# Fitting a nanobody to a charged, partly hydrophobic face of a blue-light sensor

The target, an FAD-using blue-light sensor from Shimia, poses a mixed chemical problem. Its site centers on a helical stretch where hydrophobic side chains lie among acidic and basic ones, with a strand and loops alongside. A binder has to cover the nonpolar surface without burying the neighboring charges unpaired.

Target sequence: MKFVIYNSLSLHPAFETVDMEILREAFKFNATHGITGFLYRCHQHYYQYFEGTADIVDDLLPRIAKDKRHTDFQVLQVDDISSRRFTGWSMGYSRAASELQSALLSPSSSAEDVRERLTLEAQKQRATHIPPQKKM

Starting nanobody (VHH): QVQLQESGGGLVQAGGSLRLSCAASGSSFPFDLEDWDRQAPGKQRELVATILIGDPQMYADSVKGRFTISRDNAKNTVYLQMNSLKPEDTAVYYCNAFRADYGDDASEYWGQGTQVTVSS

Predicted complex (target, then binder):
Amino acid sequence: MKFVIYNSLSLHPAFETVDMEILREAFKFNATHGITGFLYRCHQHYYQYFEGTADIVDDLLPRIAKDKRHTDFQVLQVDDISSRRFTGWSMGYSRAASELQSALLSPSSSAEDVRERLTLEAQKQRATHIPPQKKM
Amino acid sequence: QVQLQESGGGLVQAGGSLRLSCAASGSSFPFDLEDWDRQAPGKQRELVATILIGDPQMYADSVKGRFTISRDNAKNTVYLQMNSLKPEDTAVYYCNAFRADYGDDASEYWGQGTQVTVSS
């Protein structure tokens, strides 16, 4: 399997409407193709991790890169993994709390900083979430 | 089989309130994503509100501050509280839910819709 970490700049000031559209589309695609991941919005930037089989990841990456809802698309890392990191999230989502400095990311944040932030957000949501019955 | 059933629609005067419910049967809860959409006659269907696993909520600009989406996991039900209703809110409201299972069939579910009519 492969994973990708990227950041990008949202082109829409009406953040919630665009994010709702992205999430519905992403859930449909990701669930159908066995992609799991997490999307984080900090100010006007997106930060995402996604993982799946190499063929599907390689097909999805250029589709995300050309999506008209963002620009300044920057791949921070692509690498192999032996097992999923975000099992149970076809597309997790969180927005940075504006009052919490430690939740902030920037376009200069490293792939590791992004991955650690997304892992923490997923752990917070697991505390309020009954695990799905699905198996790998 | 998963089924979604909307209720709570009806006729209301402008400035009034309605509470829509979307009850799910035949599945374990929660869904990964649940939406309310609406469609007025002759218009395209539009997203109104979204609630995600872990409880983030998002709203279309046209309803923000007037509508509230919420979830009751014990009842497998999602609500849309609609306050300060305007004639422009007149539409059929549809509940949508999505549950993904890694490595299994992904499923999207739609309710039949409930009519909301706001008279001036």

Residues are numbered sequentially along each chain, not by an antibody scheme. All structures and effects described here come from computation, and none is measured by experiment.

At the start, the binder's D32, L33, L52 and F98 gather around the target's F27, while L47, T50 and M58 cover the target's M20. Salt bridges join the binder's D35 and D37 to R24, its K64 to E16, and its E108 to K28. Each trial edits the binder and is compared with the baseline, the best design up to that point.

## The three loops around the target's F27

Trial 1 makes the edit S28->T in CDR1. Should it be adopted, the target is predicted to be held about equally tightly. S28 only grazes the target's Q133, and threonine finds no lasting partner, so its extra methyl group seems to have nothing to cover. The binder's P56 picks up the target's Y93, but the baseline stands.

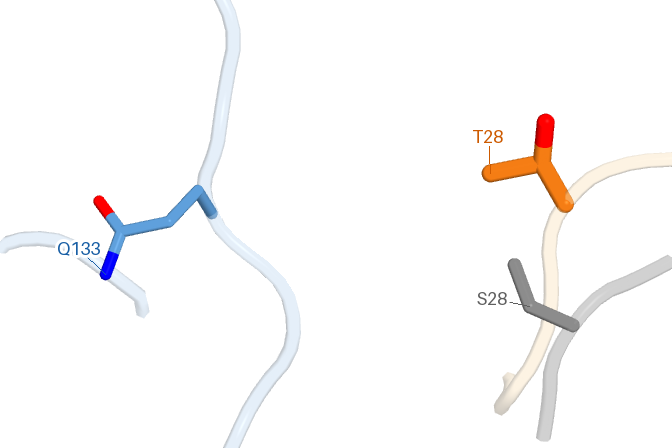
S28->T beside the target's Q133, with the old side chain in gray, the new one in orange and target residues in blue. Here and below, any dashes link polar atoms that lie close in one sampled model; the description keeps to bonds found in a majority of the models.

Trial 2 combines L52->F in CDR2 with F98->V in CDR3. This variant's predicted binding falls far below the baseline's. L52 originally rests on the target's F27, and F98 spans F27, K28 and A31. With one enlarged and the other shrunk, no reliable pose emerges. Both edits are dropped, and this trial alone cannot divide the blame.

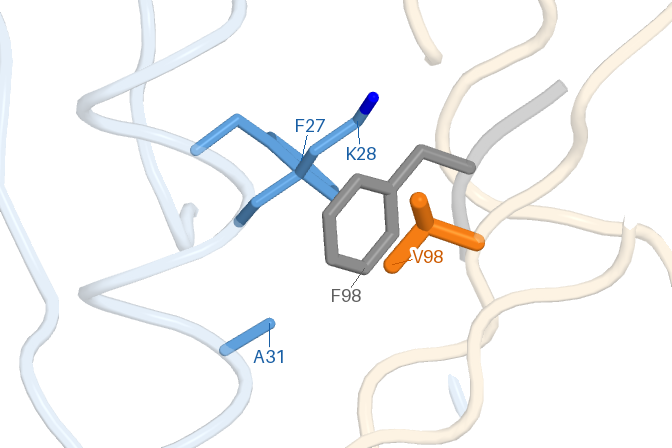
F98->V with the target's F27, K28 and A31.

Trial 3 takes L52->F alone. The variant's computed affinity for the target decreases. Phenylalanine still meets the target's F27, but the pose shifts: the binder's D37 loses its salt bridge to R24, T50 leaves M20 and I53 leaves H129. The ring probably needs more room than leucine, so L52 stays. The loss is smaller than in trial 2, suggesting that valine at 98 adds to the damage there.

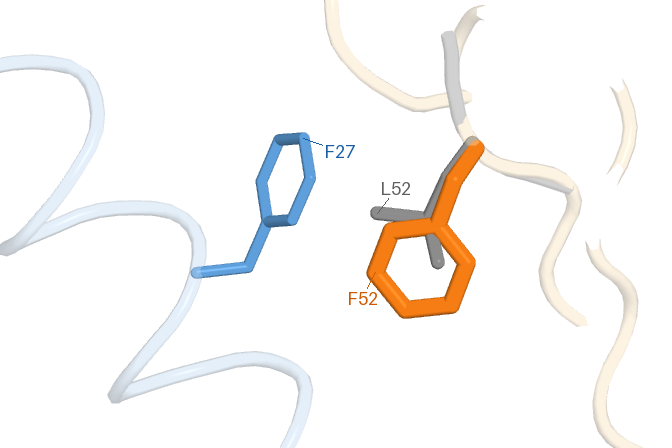
L52->F near the target's F27, with the old binder laid onto the new pose.

## The rim beside the target's C-terminal tail

In trial 4, the CDR1 edit P30->D is examined. Modelled binding is essentially unaffected by it. Proline skims the target's H129, whereas aspartate lies against P132, and the binder's D32 gains a salt bridge to K134. Such pairings on an exposed tail may be worth little because water competes for them. The edit is not kept.

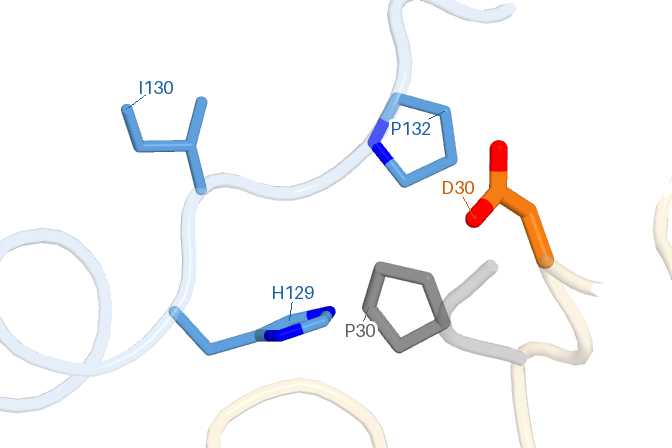
P30->D with the target's H129, I130 and P132.

Trial 5 makes D101->S in CDR3, and the model reports impaired binding. D101 has no consistent partner, and serine only brushes the target's Q133 and K134. Farther away, the binder's L47 loses touch with E21. These contacts do not clearly explain the loss, and D101 is retained.

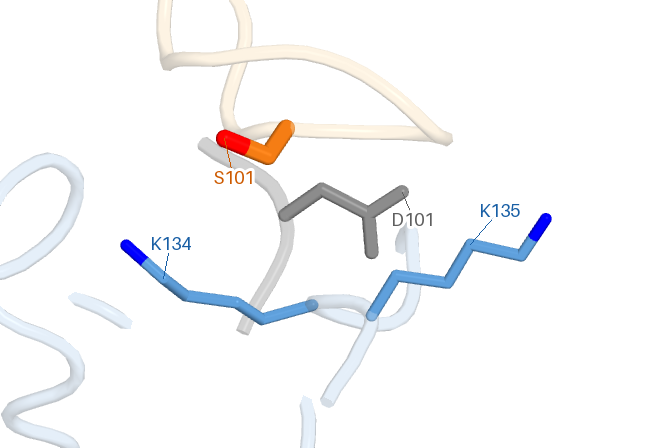
D101->S near the target's K134 and K135.

Trial 6 tries Y102->V, also in CDR3. With this edit, the expected grip on the target is about as tight as before. Tyrosine lies on the target's T36, while valine settles against K134 instead. Trading a large ring for a small aliphatic group so cheaply suggests that this position carries little load. The baseline is unchanged.

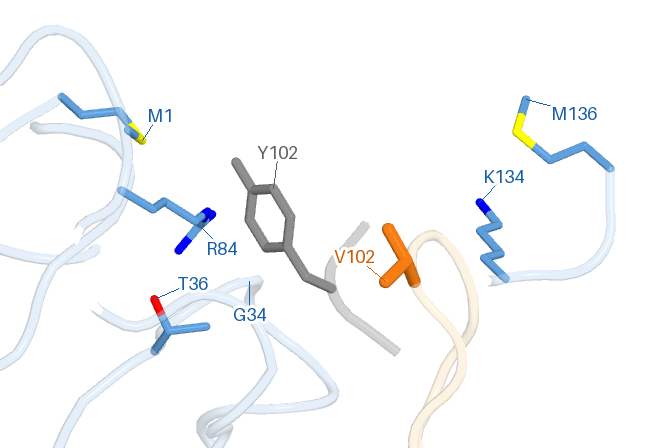
Y102->V among target residues including T36, K134 and M136.

## CDR2 between the target's helix and strand

Trial 7 introduces M58->N in CDR2. In the prediction, the variant underperforms the baseline by a wide margin. Methionine reaches across the target's E16, D19, M20, L23 and Y93, and with asparagine the binder cannot be placed with confidence. A short, polar amide is probably a poor substitute for a long nonpolar chain here. The edit is discarded.

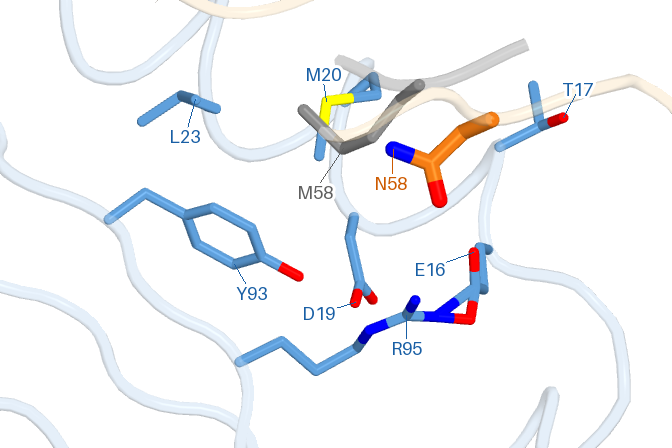
M58->N with target residues including E16, D19, M20, L23 and Y93.

Trial 8 makes M58->W. The variant's predicted affinity drops sharply, again with no trustworthy pose. Tryptophan supplies ample nonpolar surface, but as a broad, rigid ring. Taken with asparagine, this suggests that the space between the target's M20 and Y93 needs methionine's slim, flexible shape as well as its hydrophobicity. M58 stays.

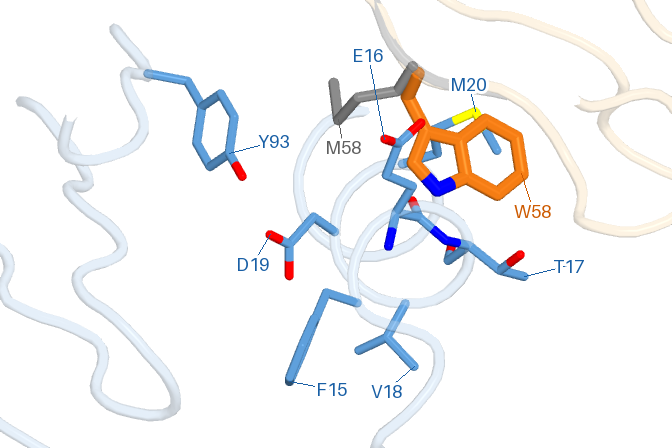
M58->W near the target's E16, D19, M20 and Y93, with the variant laid onto the earlier design's pose.

## CDR3 against the target's helix

Trial 9 examines F98->I in CDR3. Computed binding is about the same. Isoleucine keeps phenylalanine's contacts with the target's F27 and K28 but gives up A31. Elsewhere, the binder's L52 leaves F27 and its D104 forms a salt bridge with K135. An aromatic ring appears dispensable at 98, though the edit is not adopted.

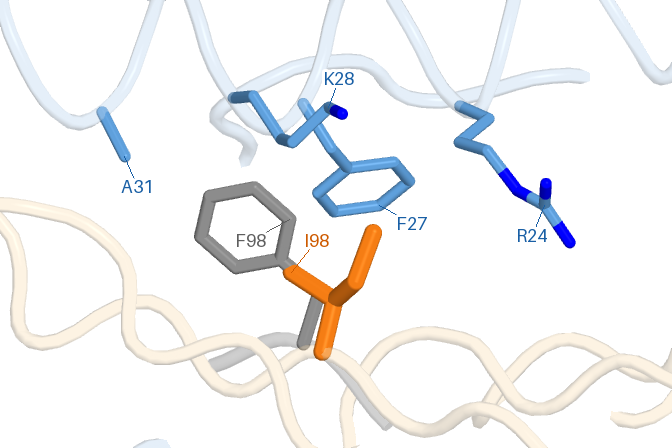
F98->I facing the target's R24, F27, K28 and A31.

Trial 10 makes F98->L, and the model reports improved binding. Leucine also gives up the target's A31 and keeps F27 and K28, but it reaches R24 too. The binder's Q57 gains a backbone hydrogen bond to R95, while L33 and L52 come away from F27. Leucine branches farther from the backbone than isoleucine or valine, which may help it fit against the nonpolar stems of arginine and lysine. This variant becomes the baseline.

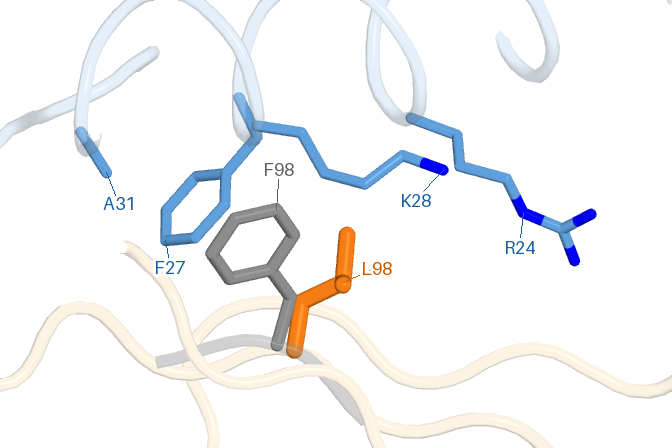
F98->L facing the target's R24, F27, K28 and A31.

## CDR2 along the target's strand, with edits in CDR3

Trial 11 pairs M58->A in CDR2 with D101->R in CDR3. Should both be adopted, the target is predicted to be held far more weakly. Alanine touches the target's E16, T17 and M20 but cannot match methionine's reach to Y93. Arginine, replacing an unpartnered aspartate, hydrogen-bonds to Q133. The pose shifts, and the binder's L47 loses M20 and E21. Other edits at both positions are unfavorable, so either could contribute. Neither is kept.

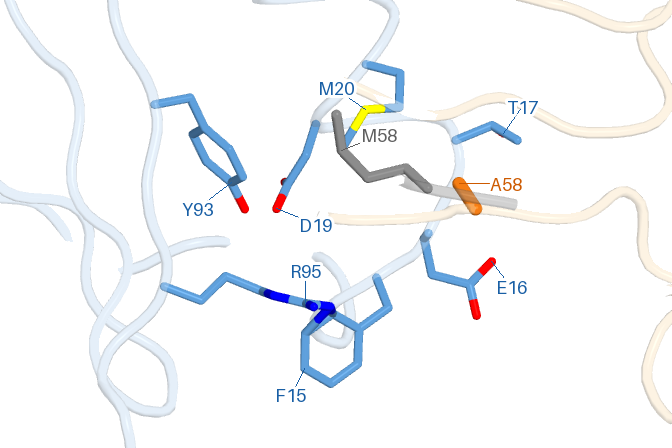
M58->A with target residues including E16, T17, M20 and Y93.

Trial 12 combines G54->N in CDR2 with D104->Y in CDR3. The variant's modelled binding parallels the baseline's. Glycine hardly reaches the target's Q125 and T128, whereas asparagine lies against W89 and Q125, though without a hydrogen bond. Tyrosine, like the aspartate before it, makes only glancing contact around A31. The pair is set aside.

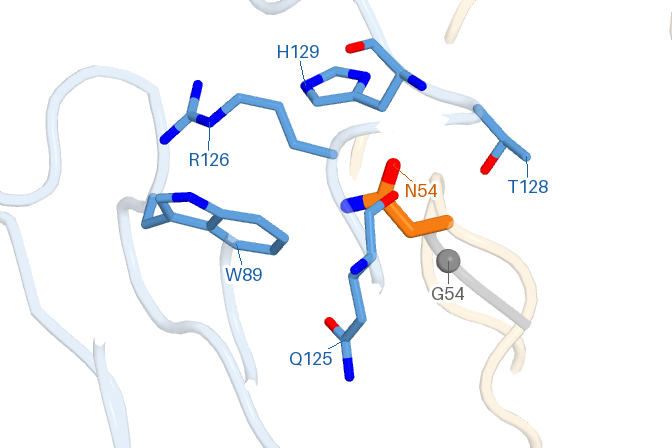
G54->N with target residues including W89, Q125 and T128.

Trial 13 pairs G54->N with P56->I, both in CDR2. The variant's predicted affinity increases. Asparagine now hydrogen-bonds to the target's Q125 and to the backbone of Y93. Isoleucine rests on Y93 and S94, where proline only skims Y93 and Q125. Replacing the rigid proline may let the loop aim the amide at its partners, but P56->I is never tried alone, so the gain belongs to the pair. Both edits join F98->L in the baseline.

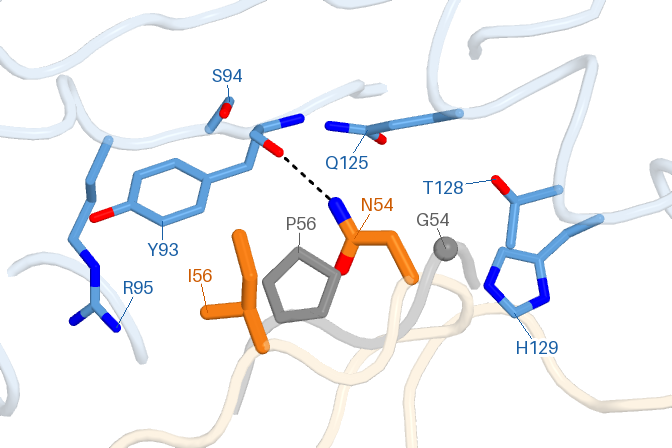
G54->N and P56->I with target residues including Y93, S94 and Q125.

## The flanks of the helix, near E16 and K28

In trial 14, the CDR3 edit A106->P is examined. Computed binding is enhanced by it. In the baseline, A106 touches the target's F27, yet proline has no steady partner. Elsewhere, the binder's L33 regains F27 and I53 gains W89, while A100 leaves F27 and D101 leaves K134. The benefit seems indirect, perhaps because proline restricts the loop's backbone. The edit is carried into the baseline.

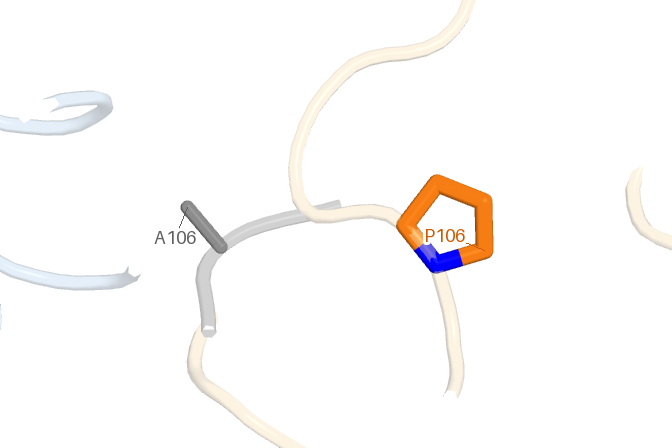
A106->P with the old binder laid onto the new pose and no target residue close enough to draw.

Trial 15 makes Y59->E in CDR2, and the model reports weaker binding. The backbone hydrogen bond to the target's E16 survives, but the new carboxylate sits close to E16's own negative charge. Repulsion is a likely cause. The binder's D61 gains hydrogen bonds to T17, while L33 loses L23, I53 loses W89 and L98 loses R24. Y59 is kept.

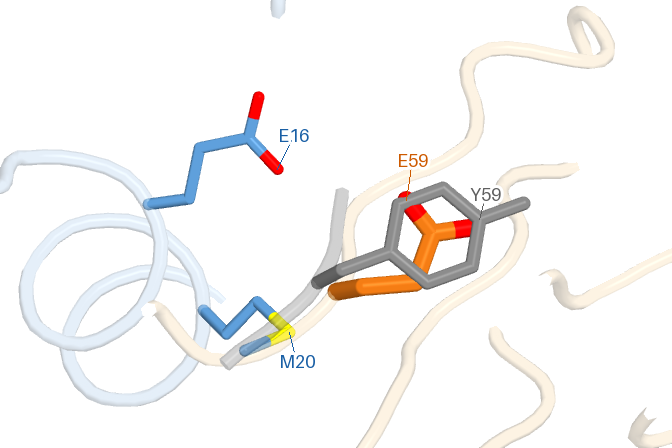
Y59->E near the target's E16 and M20.

Trial 16 tries S107->G in CDR3. With this edit, the target is expected to be held more weakly. Serine lightly touches the target's F27, K28 and A31, while glycine keeps no regular contact, and the binder's I53 loses W89. Such faint contacts explain little, though glycine's backbone freedom may loosen the loop. S107 stays.

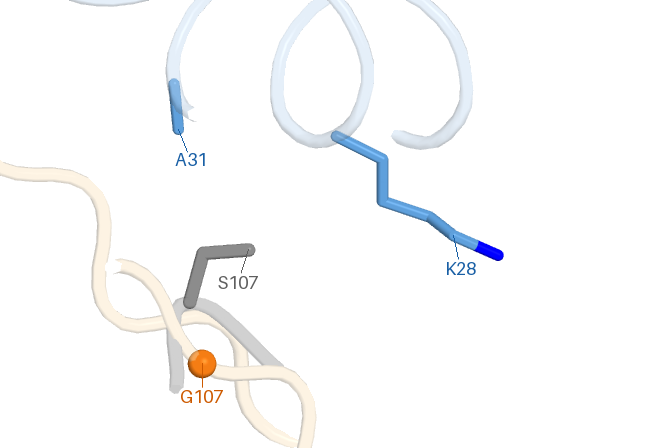
S107->G near the target's K28 and A31.

Trial 17 makes E108->I in CDR3. The variant's predicted binding is far poorer than the baseline's. Glutamate both lies against the target's K28 and forms a salt bridge with it, and isoleucine preserves only the packing. The binder's I53, I56 and L98 also lose W89, S94 and R24, respectively. The charge pair probably helps to anchor the whole pose, and the edit is rejected.

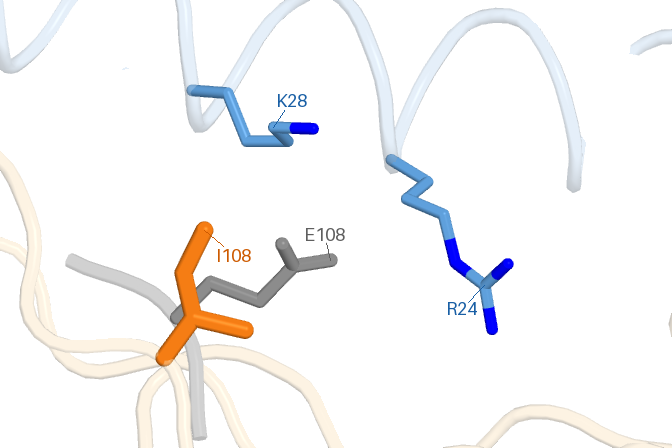
E108->I with the target's R24 and K28.

## What this target wants

The best design comes from trial 14 and carries G54->N, P56->I, F98->L and A106->P. It is predicted to bind far better than the starting nanobody, with a confidently modelled interface.

Final sequence: QVQLQESGGGLVQAGGSLRLSCAASGSSFPFDLEDWDRQAPGKQRELVATILINDIQMYADSVKGRFTISRDNAKNTVYLQMNSLKPEDTAVYYCNALRADYGDDPSEYWGQGTQVTVSS

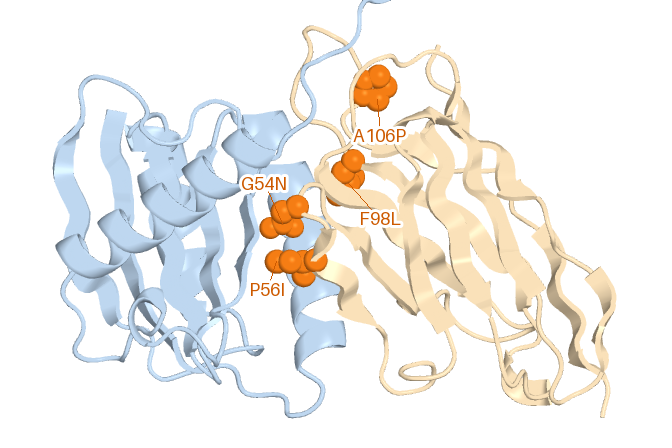
The whole final complex, with the target in pale blue, the binder in pale orange and side chains that differ from the start as orange spheres.

The predictions favor aliphatic side chains of well-matched shape over the target's hydrophobic center. On the binder, that means methionine at 58 between M20 and Y93, leucine at 98 against R24, F27 and K28, and leucine rather than phenylalanine at 52.

Around that center, they favor complementary charge, notably the binder's E108 opposite K28. The final model also keeps D35 and D37 on the target's R24 and K64 on E16, although no trial edits these. Along the target's strand, the preferred combination is a hydrogen-bonding asparagine at 54 with a nonpolar isoleucine at 56. In CDR3, proline at 106 is favored even without a steady contact.

The predictions argue against a short polar or bulky aromatic side chain at 58, an acid at 59 beside the target's E16, serine at 101, glycine at 107 and losing the charge at 108. The edits tried at binder positions 28, 30 and 102, out on the rim, make little computed difference.